User: The target is a putative Se/S carrier protein-like domain-containing protein from Oscillospiraceae, possibly just one domain of it. The binder is an antibody Fv.

Target: MVNYYVALESRTHAFLLERRMKNEGIECEISFLPREVMNDLCNMGIKFNESVFPEAIDLLRRCGLPGCSLYKEIVTPDGYIYSEVQI

Starting design: VH: QVQLVESGGGVVQPGRSLRLSCAASGFTVSDYNMHWVRQAPGKGLEWVAVMLVIGGSTDYVDSVKGRFTISRDNSKNTLYLQMNRLRAEDTAVYYCARIRIKILGNIIILFYHGLDVWGQGTTVTVSS VL: DIQMTQSPSSLSASVGDRVTITCRASQGISNHLGWYQQKPGKAPKRLIYAASFLQSGVPSRFSGSGSGTEFTLTISSVQPEDFVTYYCLQGLSSPWTFGGGTKVEIK

The two are predicted to dock like this:
């Protein structure tokens, strides 16, 4: 299973990004973040499935939100693998 | 042989302090996210605190924030829980447990293979 | 904080029965849920991680399902050693929270 998490500096940024993504037809949800990938200031971000990755990454690059980080999550029999994706 | 051994429990009056120790053997404690979990008599499990590998950052359940401090001494391969201003509701068996993490540049791996290593627990009784 | 509501709090079963235990999260936790077994006087043991993956060394009669807010632990054919207490744990957001537990008792 492959998902993506967007770590953000504030809950306000998370709600704004979610609204922007949904307005462009990009499926996503507000989600708590794994502690290991969350921003030190905020434990909320945006989760989306790999199926919308091309649209989501394009939007993220256009938005320019400060302190925005993107992580790929892969669930394996041995654990979770998170890798940072360059925006 | 991977093992966690808790110690430092006892009977104390409300308002007093205790420090719990969790001695690790067979692995390096700083390579793992280390947790404290407690269980009041006849009750369920309650997560208490974590110390993360990343930056050594910590977090706590609200009921103990400001009173409990998790720490680590890498030279002794030991995790600690300093418990101040103890209350009757802190009465429980305290367990330490581990979750392995690995950081490879921009890759973070949370391993499940070590998540089952729990100590046998140490009992804290807070009564007047 | 994310609340975990576990049901039932207890149940009775006979050896060979199928047992189902449910946990509901107050907010979406994706697949960040584990199931734990605890024998009296012992530390908990993880059975299931990431909602549905079986921990190595755990019998195949145990299975987990669910995602988001609703999760189920199933024991397909309960054995004598399974009459113990089970807990779910959400591991997405600090503070991590356990369900209230389910005691499986022999009928």

How does it sit?

Model: The prediction finds no reliable placement for it. All structures and binding outcomes here are computed, not measured. Numbering is sequential along each chain, and residues not marked heavy or light are the target's. Each trial builds on the reference, the best design so far.

User: What does heavy L52Y/G55K, in CDR-H2, do?

Model: Predicted affinity is far higher, and this becomes the reference. A defined pose appears, with heavy Tyr52 against Arg35 and heavy Lys55 forming a salt bridge with Asp40. Aromatic rings pair well with arginine, though this trial cannot divide the credit.

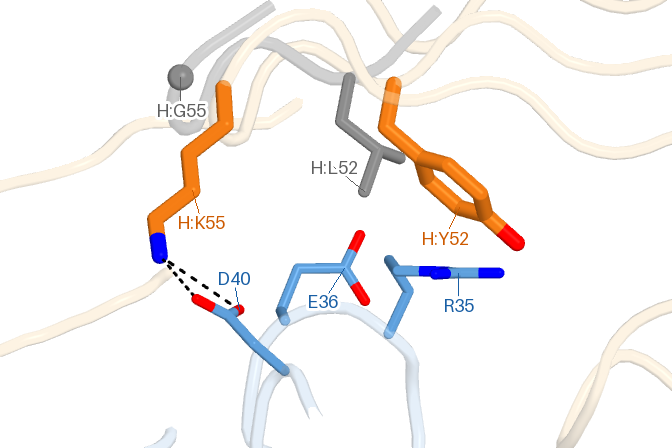
Heavy L52Y/G55K near Arg35, Glu36 and Asp40, with old side chains gray, new ones orange and target residues blue. Throughout, dashed lines are the polar contacts of just the one model drawn; only those that persist from model to model count as bonds in the text.

User: And heavy Y112F, in CDR-H3?

Model: It is expected to reduce affinity and is dropped. The ring still rests on Tyr80, but a main-chain hydrogen bond with Asp78 disappears. The missing hydroxyl did not make that bond, so its effect is probably indirect.

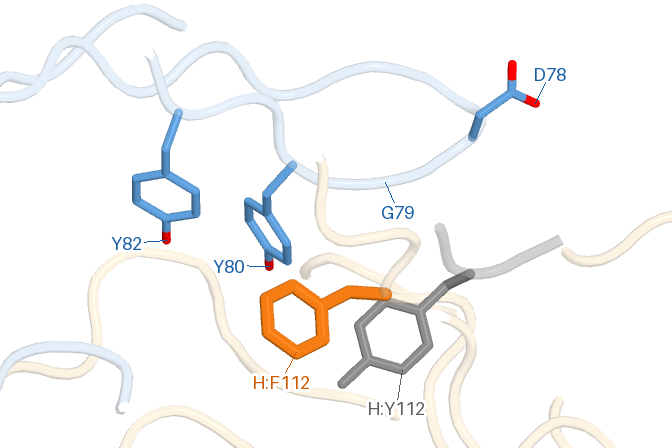
Heavy Y112F beside Asp78, Gly79, Tyr80 and Tyr82.

User: What about its neighbor, heavy F111R?

Model: This is expected to be a stronger binder and takes over as the reference. Heavy Phe111 only grazed Asp78, whereas arginine lies against Glu36, forms a salt bridge with it and pairs backbones with Tyr80. Heavy Ile109 now meets Glu36 and the Tyr82 backbone, and heavy Leu110 meets Gly79. Heavy Asn33, Ile101 and Ile108 let go of Glu36, but charge pairing and strand-like bonding apparently outweigh that.

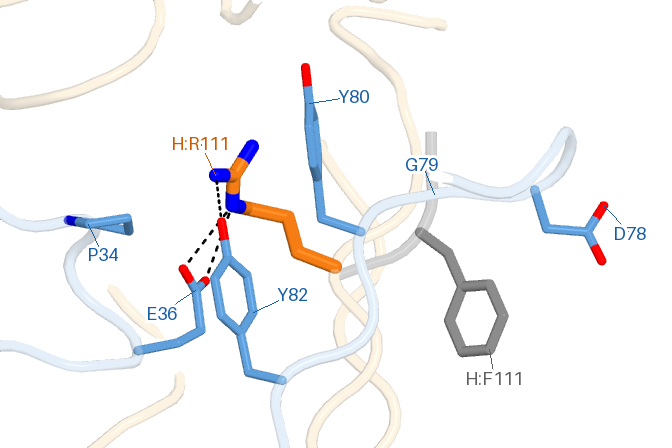
Heavy F111R with Glu36, Tyr80 and Tyr82.

User: How does heavy I99K, at the base of CDR-H3, fare?

Model: It underperforms badly in silico. Neither side chain holds a steady target contact, yet heavy Leu110 leaves Gly79, heavy Arg111 stops packing on Glu36 and light Tyr49 leaves Pro77, while other contacts form. The isoleucine, which stays, may support the loop's shape.

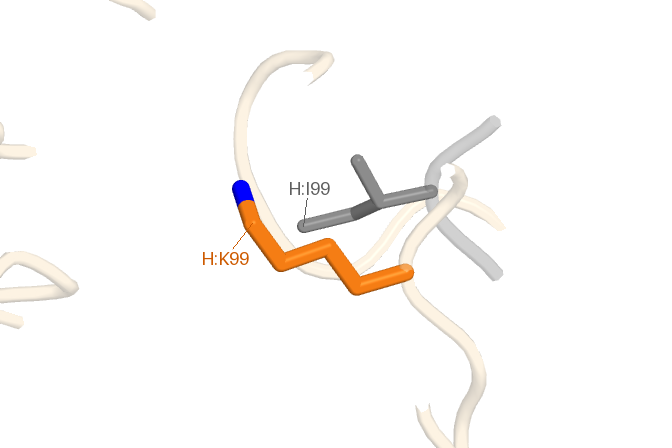
Heavy I99K, with no target residue near enough to draw.

User: What happens with heavy K55Q and framework substitution light Y49F?

Model: Predicted affinity is higher, and both enter the reference. Heavy position 55 trades its Asp40 salt bridge for a hydrogen bond to Arg35, plausibly an easier neighbor for a neutral amide. Light Phe49 still touches Pro77 but loses the hydrogen bond to its backbone, and light Phe53 joins it there. Either substitution could be responsible.

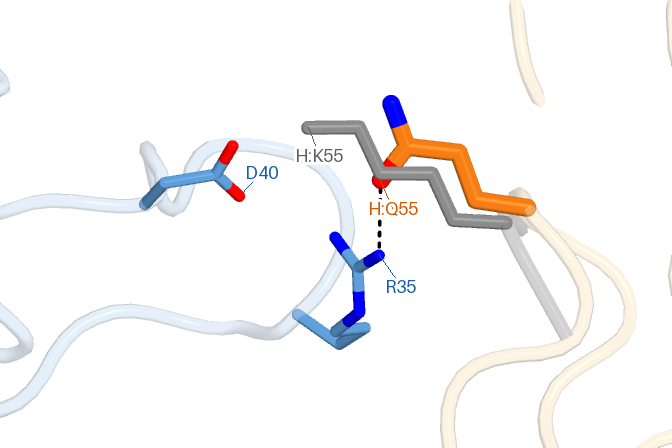
Heavy K55Q with Arg35 and Asp40.

User: And heavy Y52G with light H32Y, in CDR-L1?

Model: The pair is expected to reduce affinity sharply and is discarded. No dependable pose remains. Glycine removes the ring on Arg35, while tyrosine replaces a histidine that hydrogen-bonded to Glu73 and lay against Tyr80. Either change might be the cause.

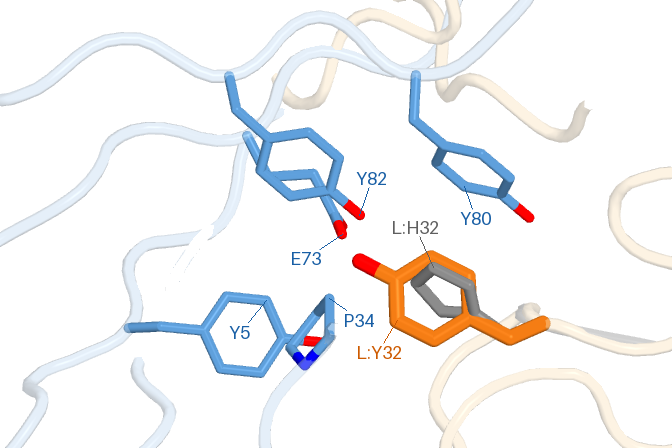
Light H32Y laid onto the earlier pose, near Glu73, Tyr80 and Tyr82.

User: What about heavy Y52R with light Q27E?

Model: Predicted affinity is much lower, with no trustworthy placement, so the reference stands. Arginine would face the like charge of Arg35, and glutamate would put a charge where light Gln27 rested on Phe32. Their effects cannot be separated.

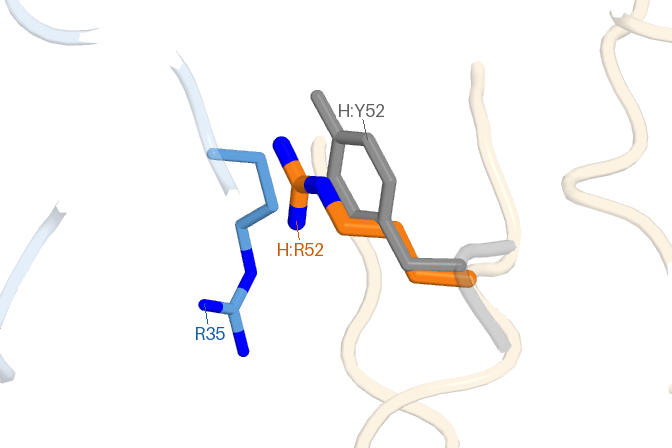
Heavy Y52R laid onto the earlier pose, beside Arg35.

User: How does heavy Y112R do?

Model: This is expected to be a far weaker binder, and the tyrosine stays. Arginine swaps packing on Asp78 for a hydrogen bond to its backbone. Meanwhile, heavy His113 loses its packing and backbone bond with Asp78, and light Asn31 loses a hydrogen bond to Tyr80. Tyrosine seems to help position the surrounding contacts.

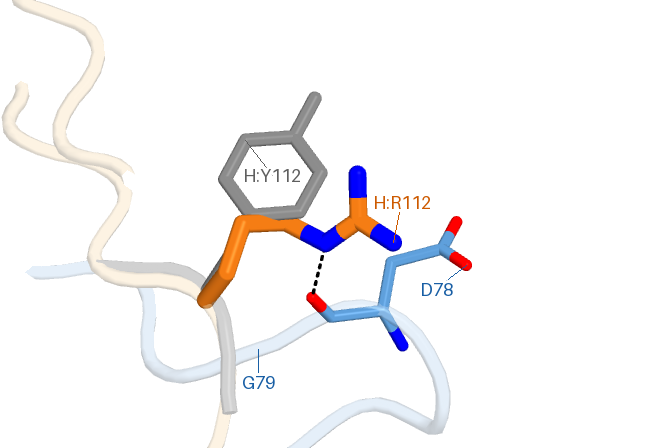
Heavy Y112R beside Asp78 and Gly79.

User: And heavy L110V with light S30R?

Model: They underperform heavily in silico and are not kept. The pose becomes uncertain. Valine may be too short to reach Gly79 as heavy Leu110 did. Light Ser30 only brushed Met1, Asn3, Tyr5 and Lys47, so arginine could crowd them or repel the lysine. Neither explanation is tested alone.

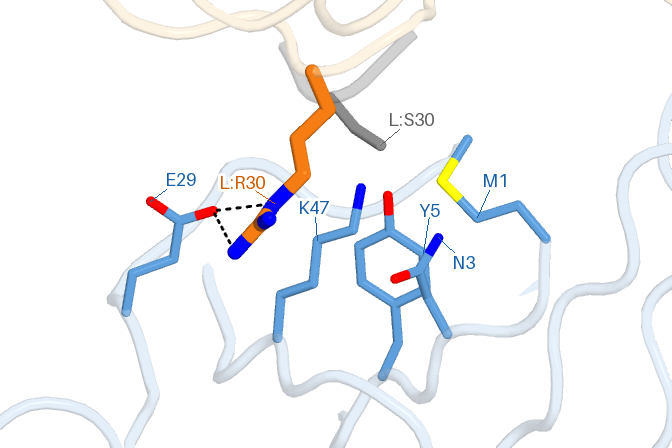
Light S30R near Met1, Asn3, Tyr5, Glu29 and Lys47.

User: What does heavy Y52I do by itself?

Model: Predicted affinity falls steeply, so it is set aside. Replacing the ring on Arg35 is enough to lose the defined pose. Leucine, glycine, arginine and isoleucine here all appear only in designs without one, suggesting that tyrosine's flat aromatic face matters beyond simple hydrophobicity.

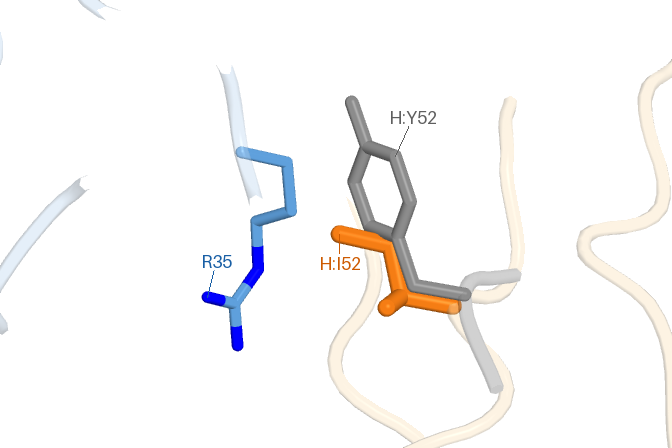
Heavy Y52I laid onto the earlier pose, next to Arg35.

User: What about heavy R111W?

Model: It is expected to reduce affinity greatly, and arginine remains. Tryptophan gives up the Glu36 salt bridge and Tyr80 backbone bond, merely skimming Asp78 and Gly79. Heavy Leu110 and His113 also lose contacts, and new hydrogen bonds from heavy Asn33, light Ser30 and light His32 do not compensate. As with phenylalanine, a ring seems a poor substitute for positive charge.

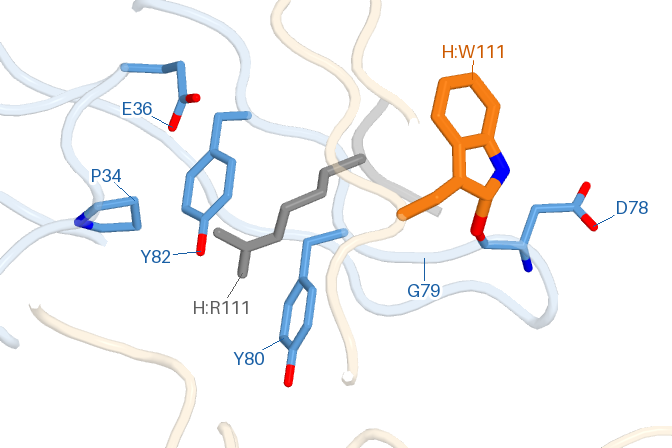
Heavy R111W with Glu36, Asp78, Gly79 and Tyr80.

User: And heavy Y52G with light F53Y, in CDR-L2?

Model: This is expected to be a much weaker binder, leaving the reference unchanged. Again no convincing pose emerges. Light Phe53 lay against Pro77, but losing heavy Tyr52 from Arg35 could explain the result alone, so little is learned about the added hydroxyl.

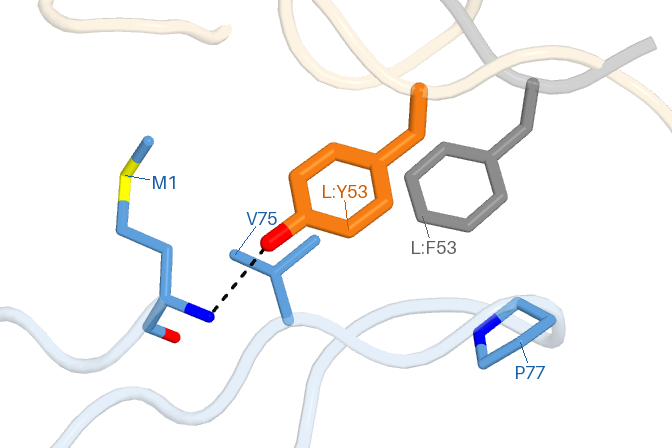
Light F53Y near Met1, Val75 and Pro77.

User: How about heavy I108F with light S30D?

Model: Predicted affinity is lower, and neither is carried forward. Both positions go from glancing to closer contact: heavy Phe108 packs against Ile81 and Ser83, while light Asp30 hydrogen-bonds to Asn3 and forms a salt bridge with Lys47. However, the aspartate also sits near Glu73. That repulsion may offset the gains, though the phenylalanine could also be responsible.

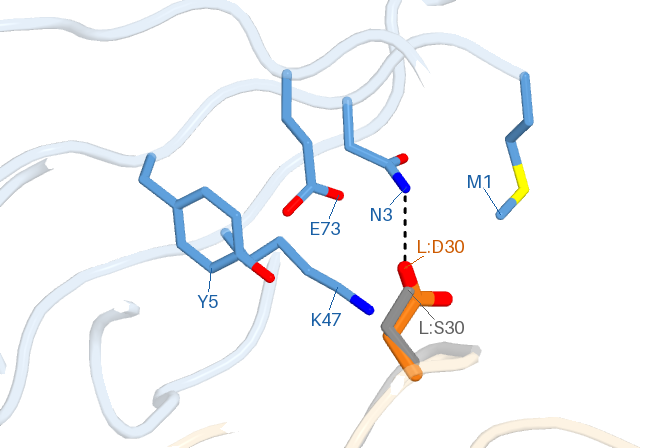
Light S30D with Asn3, Lys47 and Glu73.

User: What does light F49N do?

Model: It outperforms the reference in silico and replaces it. Asparagine gives up the Pro77 contact and makes no lasting one of its own. Light Phe53 gains packing on Thr76, while heavy Tyr112 comes off Asp78. A smaller side chain may let light Phe53 settle better, but the contacts do not clearly explain the gain.

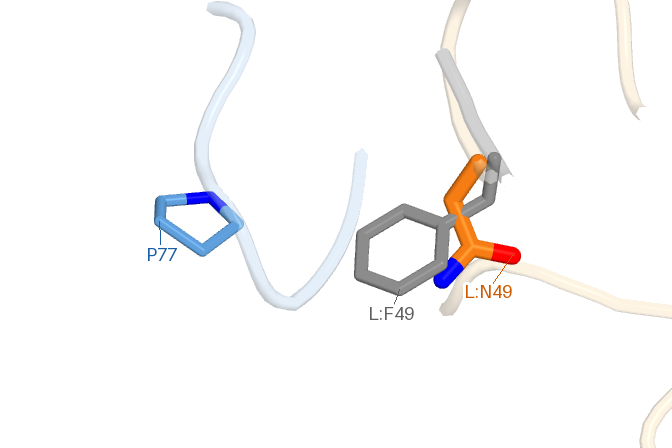
Light F49N beside Pro77.

User: And light H32K?

Model: Predicted affinity drops sharply, so histidine stays. No reliable pose survives, although lysine could in principle pair with Glu73. Histidine both hydrogen-bonded to Glu73 and packed on Tyr80, a double role that may need a compact, polar ring.

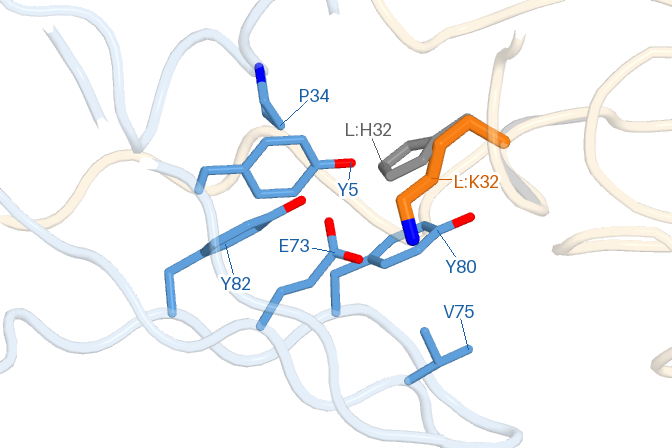
Light H32K laid onto the earlier pose, near Glu73, Tyr80 and Tyr82.

User: Which design is best overall, and what does this target want?

Model: The best carries heavy L52Y/G55Q/F111R and light Y49N. It has a confidently modelled interface and is expected to be a far stronger binder than the start.

Final design: VH: QVQLVESGGGVVQPGRSLRLSCAASGFTVSDYNMHWVRQAPGKGLEWVAVMYVIQGSTDYVDSVKGRFTISRDNSKNTLYLQMNRLRAEDTAVYYCARIRIKILGNIIILRYHGLDVWGQGTTVTVSS VL: DIQMTQSPSSLSASVGDRVTITCRASQGISNHLGWYQQKPGKAPKRLINAASFLQSGVPSRFSGSGSGTEFTLTISSVQPEDFVTYYCLQGLSSPWTFGGGTKVEIK

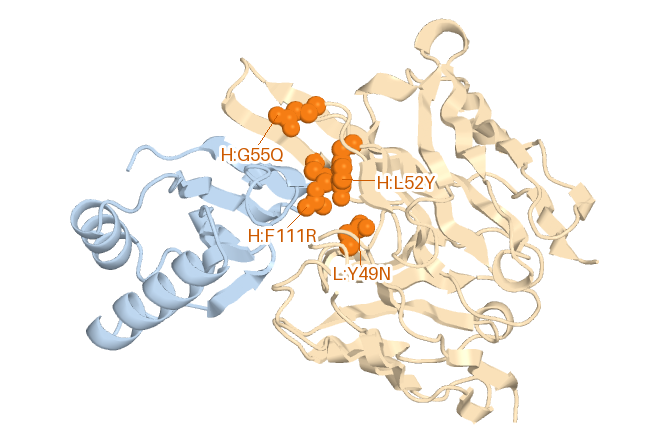
The whole final complex, with the target pale blue, the binder pale orange and side chains that differ from the start as orange spheres.

At the helical Arg35 and Glu36, the predictions favor tyrosine at heavy 52 against the arginine and arginine at heavy 111 paired with the glutamate. Heavy Gln55 and Ser57 add neutral hydrogen bonds to Arg35.

Along Thr76 to Tyr82, they favor a CDR-H3 that bonds to the target's backbone through heavy Ile109, Arg111 and His113, with heavy Leu110 on Gly79. Heavy Ile99 and Tyr112 appear to support this arrangement.

In the light chain, they favor histidine at 32 between Glu73 and Tyr80, and asparagine over phenylalanine at 49. The model also has light Asn31 bonding to Tyr80, light Phe53 covering Val75 to Pro77, and light Ile2, Gln27, Leu92 and Ser93 surrounding Phe32.

The predictions argue against non-aromatic residues at heavy 52, aromatics at heavy 111, phenylalanine at heavy 112, and positive side chains at heavy 99, heavy 112 or light 32. Charges at light 30 also look unpromising, though they appear only alongside other substitutions.